# A nanobody against the UPF0250 protein HMPREF1052_1112

A phenylalanine on the target's first helix was the hub of this site, where the starting nanobody's CDR1, CDR3 and framework converged. The target was the Pasteurellaceae UPF0250 protein HMPREF1052_1112, possibly one domain of it. The structures and binding effects described here came from prediction, so they are plausible estimates and not measurements.

Target sequence: MATEQDFEKLKEVMEFPAKMTFKVAGINREGLAADLVAVVQQYLKGDYTPRETKSSKGTYNSVSIDIVAENFDQVETLYKELAKVDGVKLVI

Starting nanobody: QVQLVETGGGLVQAGGSLRLSCAASGNTSGIFIMGWFRQAPGKQRELVAAIFSNGNTAYADSVKGRFTISRDNTKGSVYLQMNSLKPEDTAVYYCAARSVTGYGDIRSYWGRGTQVTVSS

Here is the predicted structure of the unmutated complex.
């Protein structure tokens, strides 16, 4: 069974800087997008303009954030840390 | 749980082509990357190619320009088009996926592999 270390080889083959979009689905709550941007800013300083789309019932919000990643560690850390934000259901 | 099933392996002459497919089933919604690894007898498993859910790709230097990874957006299937095959490409090819769940848990999943044999 492969371990987390097998995908670590992406550090050696991914070309950086890399433009990436994180799409985050979560509950529709005040401050969700701002909280997600704050997490990104912890690891990648800069200004970010999240794009938001609410579900048809308004229960959920989809927040997309475009970044320029400098290495794979940043990418995987962002998947982990964005998933921890209150109300987040999915990060892709 | 995610289940990964590889198909498309086989025997081919050098210079030929094969297309590998990987079907994912189960709780696939959190998968953010899928990829192909290979292992030849007596060698370590190595990354071949990977594709992120957002479309970004990465390739090992040994396969750049010859192999193409792609994803079917509707099925979540991942493919590896292998052109200009060489005997050194002979290996068991494994599909792999990594997902993130709530609280930032990352899980990895592996298929059972498919044999690719390139004869000279």
């Amino acid at each position: 069974m492969a371990t987390e270390q097998d995908f670590e080889k992406l550090k050696e083959v991914m070309e950086f800087p890399a433009k990436m979009t994180f799409k985050v689905a979560g509950i529709n709550r005040e401050g969700l997008a701002a909280d997600l941007v704050a997490v990104v800013q912890q690891y990648l300083k800069g200004d970010y303009t999240p794009r938001e789309t609410k579900s048809s019932k308004g229960t959920y919000n989809s927040v997309s954030i475009d970044i320029v990643a400098e290495n794979f560690d940043q990418v995987e850390t962002l998947y982990k840390e964005l998933a921890k934000v209150d109300g987040v259901k999915l990060v892709i | 749980q995610v289940q990964l099933v590889e198909t498309g392996g086989g025997l081919v002459q050098a210079g030929g082509s094969l297309r590998l497919s990987c079907a994912a089933s189960g709780n696939t919604s959190g998968i953010f990357i899928m990829g192909w690894f290979r292992q030849a007898p007596g060698k370590q498993r190595e990354l071949v190619a990977a594709i992120f859910s957002n479309g970004n790709t990465a390739y090992a230097d040994s396969v750049k320009g010859r192999f193409t990874i792609s994803r079917d957006n509707t099925k979540g299937s991942v493919y590896l088009q292998m052109n200009s095959l060489k005997p050194e490409d002979t290996a068991v090819y494994y599909c792999a996926a990594r997902s993130v769940t709530g609280y930032g848990d990352i899980r990895s999943y592996w298929g059972r592999g498919t044999q690719v044999t390139v004869s000279s």

Numbering is sequential along each chain and follows no antibody scheme. The phenylalanine was target F7. Around it, the site took in the rest of that helix, a second helix carrying Y79 and A83, and strands at K19 to T21 and K89 to I92. Each candidate was built on the best design so far and compared with it, and only edits that improved the prediction were carried forward.

## The CDR3 tip and CDR1

The first candidate carried G102R in CDR3, where the glycine had only grazed target A83. Predicted binding was reduced. The arginine brushed target A83 and K84 without finding a firm partner, so it may have cost the loop flexibility while placing a positive charge near a lysine.

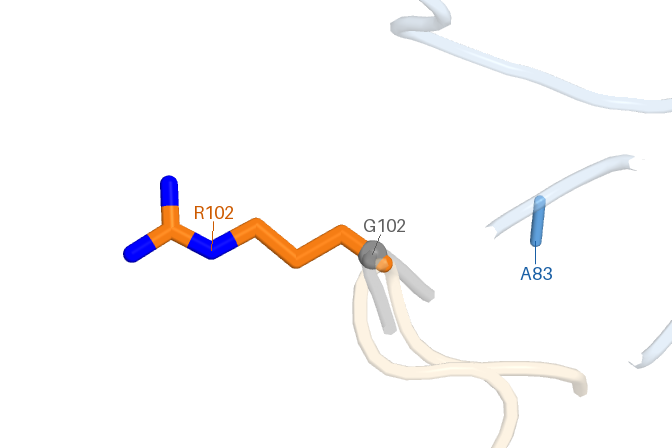
G102R beside target A83, with the old side chain in gray, the new one in orange and target residues in blue. Throughout, dashed lines are the polar contacts of just the one model drawn; the text goes by what most predictions agree on, which may be fewer bonds.

I31M and I33V were made together in CDR1. Binder I31 had lain at the edge of target I92, while I33 had packed against target F7 and L10. This candidate was a better predicted binder, and both edits were kept. M31 remained peripheral, and V33 held F7 but gave up L10. Elsewhere, binder S53 and V100 gained packing on target I92 and V91, and binder Y103 formed a backbone hydrogen bond with target A83. The loops may have settled more favorably, though neither edit could be credited alone.

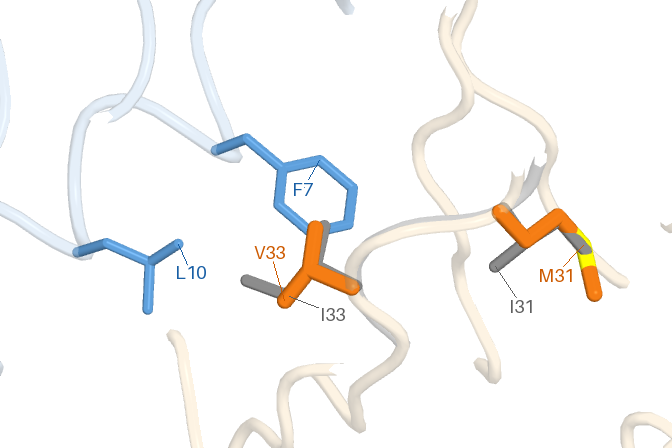
I33V and I31M, shown with target F7 and L10.

## CDR2 and the rim of the site

The next candidate combined Y59D in CDR2 with G104M in CDR3. The tyrosine had skimmed target V13, and the glycine had lightly touched target K80, A83 and K84. The result was a large predicted loss. D59 still only skimmed V13, while M104 packed on A83 and K84. Binder Y103 lost its backbone bond, and binder K64 lost its salt bridge to target E15. Either bulk in CDR3 or a new negative charge in CDR2 could have been responsible.

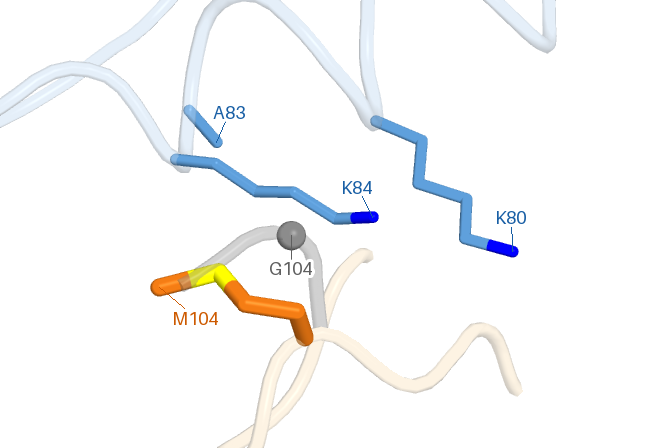
G104M with target K80, A83 and K84.

A58D was paired with Y103V. The CDR2 alanine had packed against target V13 and M14, and the CDR3 tyrosine had made the backbone bond to target A83. Predicted binding was greatly reduced. D58 kept only the M14 packing, and V103 lost the bond and merely grazed target K84. A carboxylate is a poor match for a nonpolar patch, and branched valine restricts the backbone, so both edits were plausible causes.

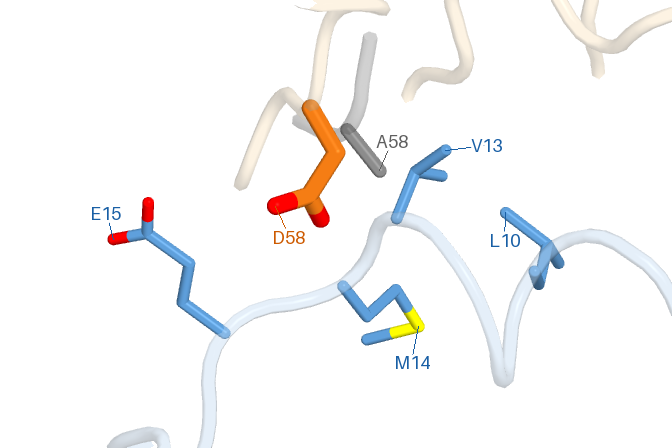
A58D among target L10, V13, M14 and E15.

S53V and A58F both put larger nonpolar side chains in CDR2, where the serine had rested on target I92 and the alanine on target V13 and M14. This was a much poorer predicted binder. V53 left I92 and made only glancing contact with target M20 and Y79, while F58 packed on V13 alone. Binder F37 also came off target F7 and binder F52 off target M20, suggesting that one or both edits had shifted the nanobody on the site.

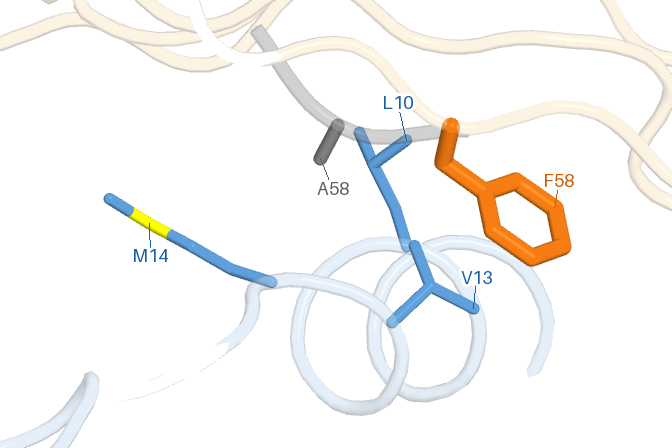
A58F beside target L10, V13 and M14.

G104L changed only the CDR3 glycine that sat loosely by target K80, A83 and K84. It brought a large predicted loss. Like methionine earlier, leucine packed on A83 and K84, and again binder V100 lost target V91. With no second edit involved, the likely reading was that a bulky side chain here displaced the loop at a cost greater than the added packing was worth.

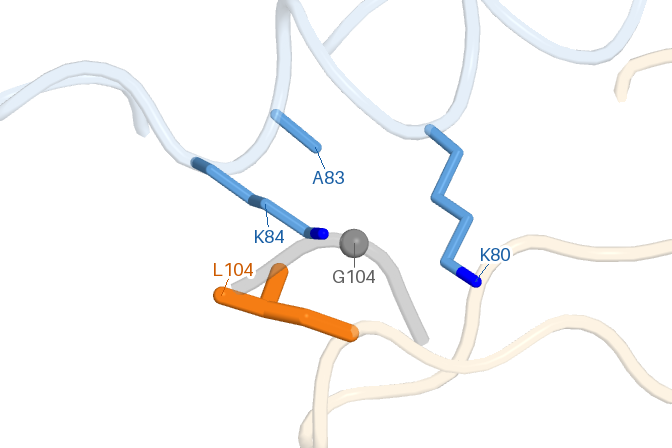
G104L against target K80, A83 and K84.

In CDR1, S29L replaced a serine that had packed against target L90. Predicted binding was essentially unchanged, and the serine stayed. The leucine only brushed L90, while binder V100 and G104 gained backbone hydrogen bonds with target V91 and A83. These changes may have offset one another, and a nonpolar side chain offered no evident advantage at this edge.

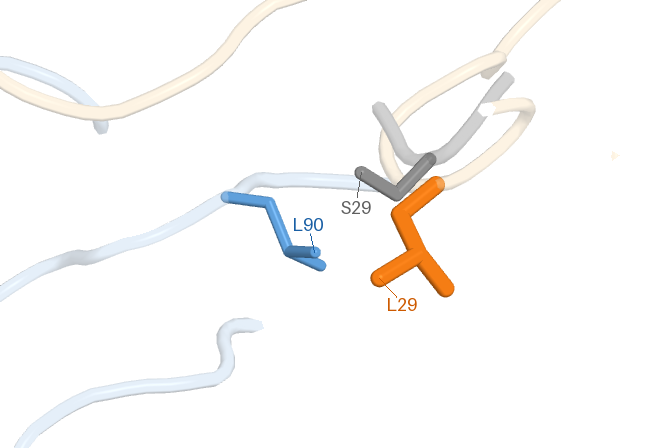
S29L next to target L90.

A58L was a single edit at the CDR2 alanine that lay against target V13 and M14. The candidate was a far poorer predicted binder. Leucine packed on M14 but not V13, and binder V33 and F52 lost their packing on target F7 and Y79. Aspartate, phenylalanine and leucine had each failed to keep both of alanine's partners. Because leucine preserved the nonpolar chemistry, lack of room was the likeliest explanation.

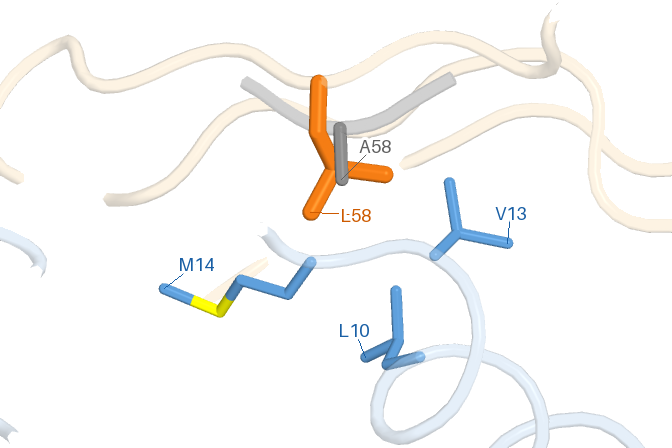
A58L with target L10, V13 and M14.

## The CDR3 backbone beside target A83 and K89

G102P altered a glycine that by now lightly touched target A83, V88 and K89. There was a predicted loss. Proline made only faint contact with target A83, K84 and K89, and neighboring binder Y103 lost its backbone bond to A83. The proline ring restricts backbone angles, which may have kept the loop from the shape that glycine allowed.

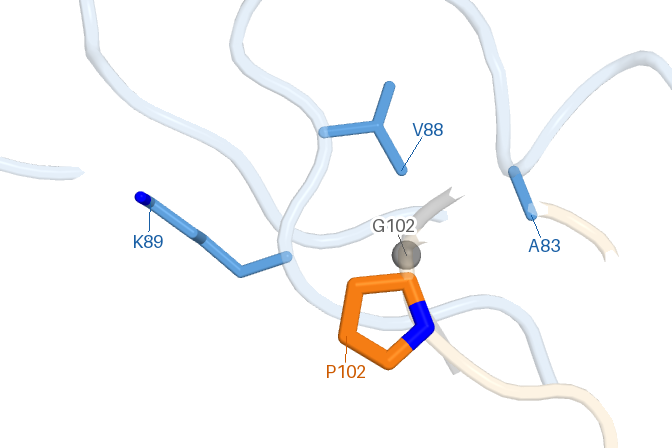
G102P near target A83, V88 and K89.

Y103G removed the side chain from a CDR3 residue whose contact with the target had been the backbone bond to A83. Predicted binding was improved, and the edit joined the best design so far. Glycine kept that bond, and binder G102 now made a backbone bond with target K89, although binder R98 lost a hydrogen bond to the backbone of target E4. The ring was evidently dispensable, and extra backbone freedom probably helped the loop lie against the target.

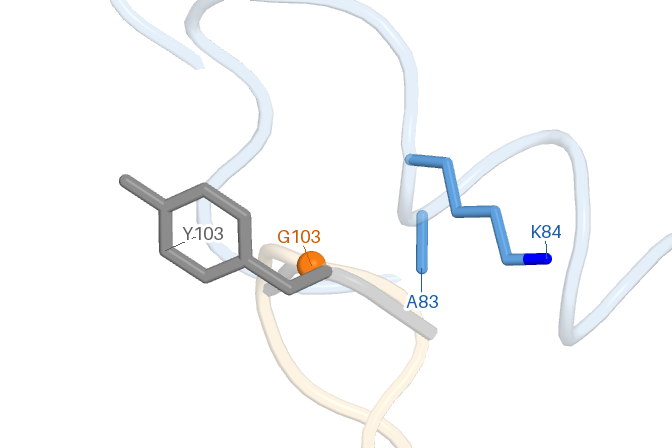
Y103G beside target A83 and K84.

G102W put the largest side chain on the residue that made the backbone bond with target K89. This gave a poorer predicted binder. The bond disappeared, and tryptophan only grazed target A83, V88 and K89. As with arginine and proline, the replacement found no solid packing and probably limited the shapes open to the loop.

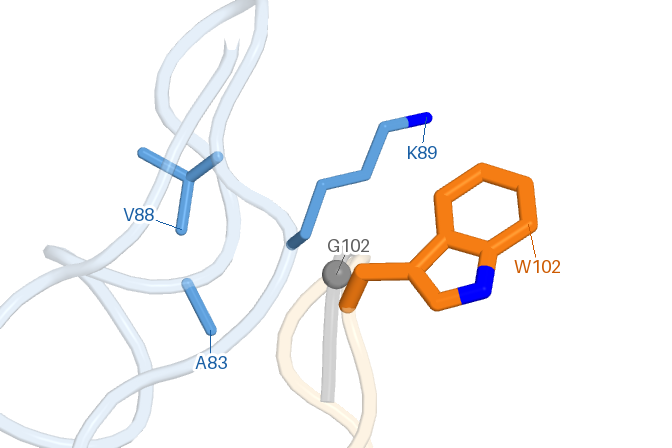
G102W with target A83, V88 and K89.

G103S added a small polar side chain to the glycine whose backbone was bonded to target A83. Predicted binding was reduced. Serine lost that bond and just brushed target K84, and binder G102 lost its bond to target K89. Tyrosine had managed the A83 bond, so size alone was not the explanation. More likely, glycine best allowed a loop shape that made both bonds at once.

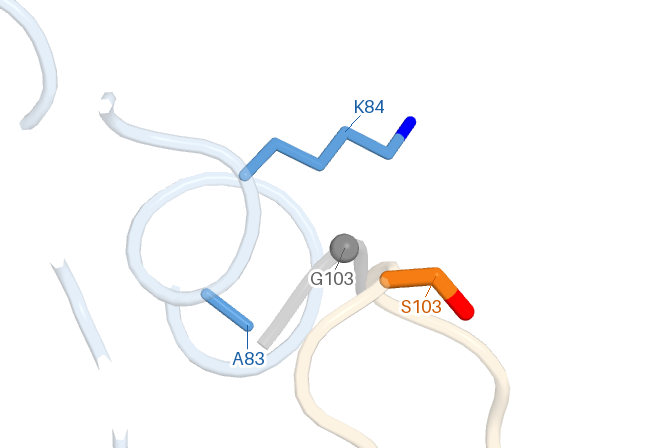
G103S near target A83 and K84.

## CDR1 and CDR2 along the target's strands

F32L replaced the CDR1 ring that had packed on target Y79 and I92. A large predicted loss followed. Leucine kept Y79 but traded I92 for target E76, and binder F37, L47 and F52 lost packing on target F7, K9 and M20, respectively. The broad, flat ring probably spanned helix and strand in a way that steadied the whole interface.

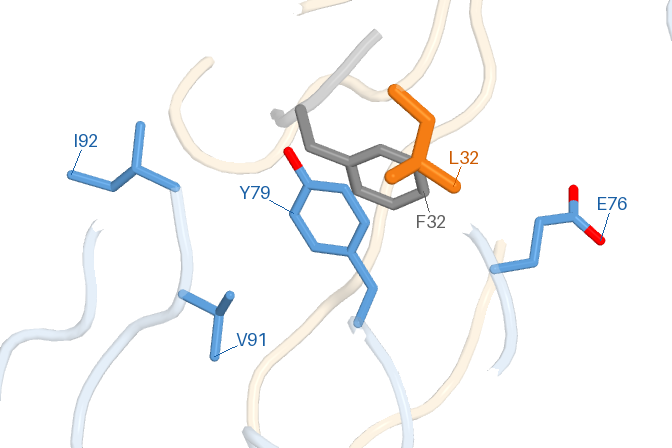
F32L among target E76, Y79, V91 and I92.

N56M changed the CDR2 asparagine that had hydrogen bonded to the backbone of target K19. The candidate was a poorer predicted binder. Methionine packed on target M14 and M20, but its side chain could not replace the hydrogen bond. Satisfying the strand's polar backbone appeared to be worth more than the extra nonpolar contact.

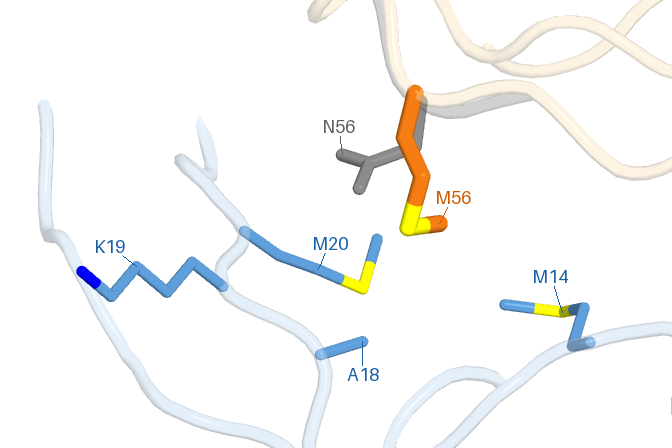
N56M with target M14, A18, K19 and M20.

N56S put a shorter polar residue in place of the same asparagine, the partner of the target K19 backbone. Predicted binding was again reduced. Serine came only into light contact with K19 and made no bond. Taken with methionine, this suggested that the position needed both a hydrogen bonding group and enough reach.

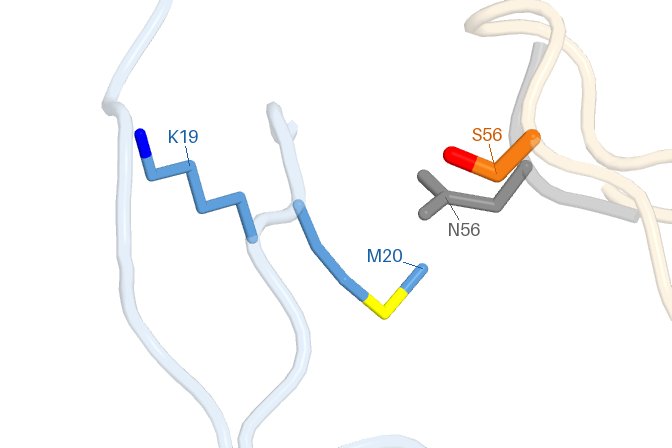
N56S beside target K19 and M20.

F32M was combined with G102L. The phenylalanine had packed on target Y79 and I92, and the glycine had made the backbone bond with target K89. Predicted binding was sharply reduced. M32 shifted to target E76 and Y79, as leucine had, while L102 packed on target V88 and K89 without the bond. Binder V33 and F37 both came off target F7. Earlier single edits at each position had been unfavorable, so both may have contributed.

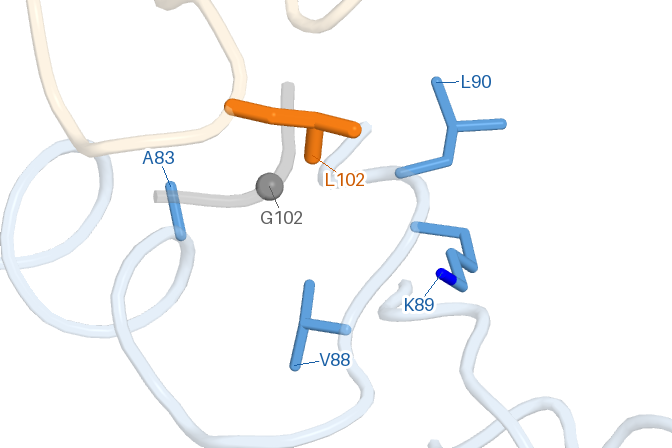
G102L against target A83, V88, K89 and L90.

## Around target Y79

I106F changed a CDR3 isoleucine that had packed on target K80. It produced a predicted gain and was kept. Phenylalanine retained K80 and also packed on target E76 and Y79, with no contacts lost elsewhere. The ring probably filled available space along the helix, covering the tyrosine and the nonpolar stems of the two charged side chains.

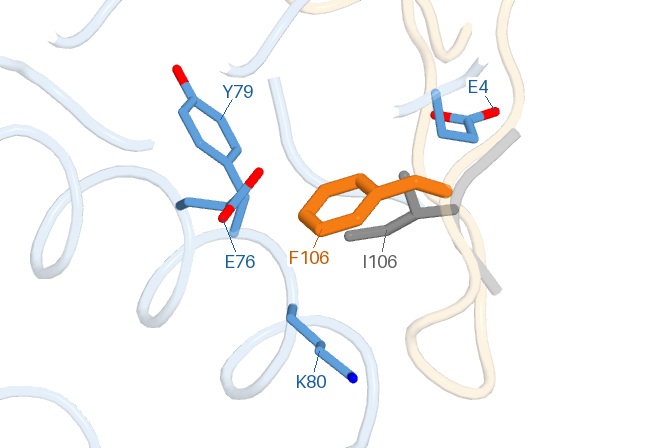
I106F with target E4, E76, Y79 and K80.

F52W enlarged the CDR2 ring that had packed on target M14, M20 and Y79. Predicted binding was about the same, so phenylalanine remained. Tryptophan held both methionines and exchanged Y79 for target L10. Binder S108 and W110 gained packing on target F7, while binder N54 and G102 lost their hydrogen bonds to target T21 and K89. The larger ring seemed to be accommodated through a roughly even trade.

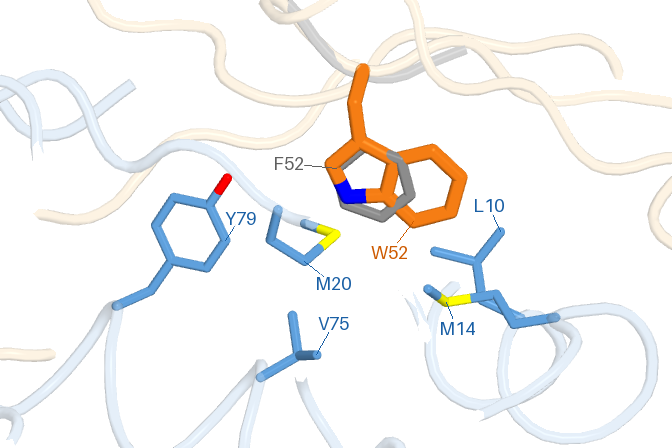
F52W among target L10, M14, M20, V75 and Y79.

## The interface as a whole

The best design overall carried I31M, I33V, Y103G and I106F. It was a far better predicted binder than the starting nanobody, and its interface was modelled with confidence.

Final nanobody: QVQLVETGGGLVQAGGSLRLSCAASGNTSGMFVMGWFRQAPGKQRELVAAIFSNGNTAYADSVKGRFTISRDNTKGSVYLQMNSLKPEDTAVYYCAARSVTGGGDFRSYWGRGTQVTVSS

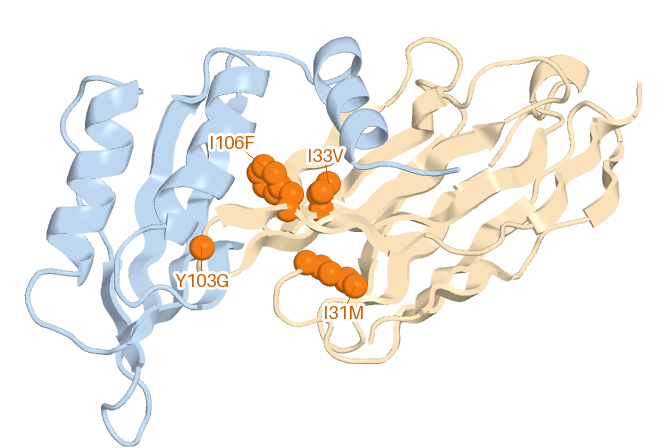
The final complex, with the target in pale blue, the binder in pale orange and side chains that differ from the start as orange spheres.

The predictions favored a nonpolar center with polar contacts around it. Target F7 was covered by binder V33, F37, A96 and R98, and target Y79 by binder F32, F52, V100 and F106. Phenylalanine was preferred at binder positions 32 and 106, while 52 accepted either phenylalanine or tryptophan. Binder R45, K64 and R98 paired with the target's acidic residues in the model, although these positions were never varied.

Elsewhere, the predictions favored small residues and backbone hydrogen bonds: alanine at binder 58 against target V13 and M14, asparagine at 56 to reach the target K19 backbone, and glycines at 102 to 104 beside target A83 and K89. They argued against enlarging position 58, adding side chains to the glycine tip of CDR3, replacing the ring at 32 with an aliphatic chain, or giving up the hydrogen bond at 56 for more packing.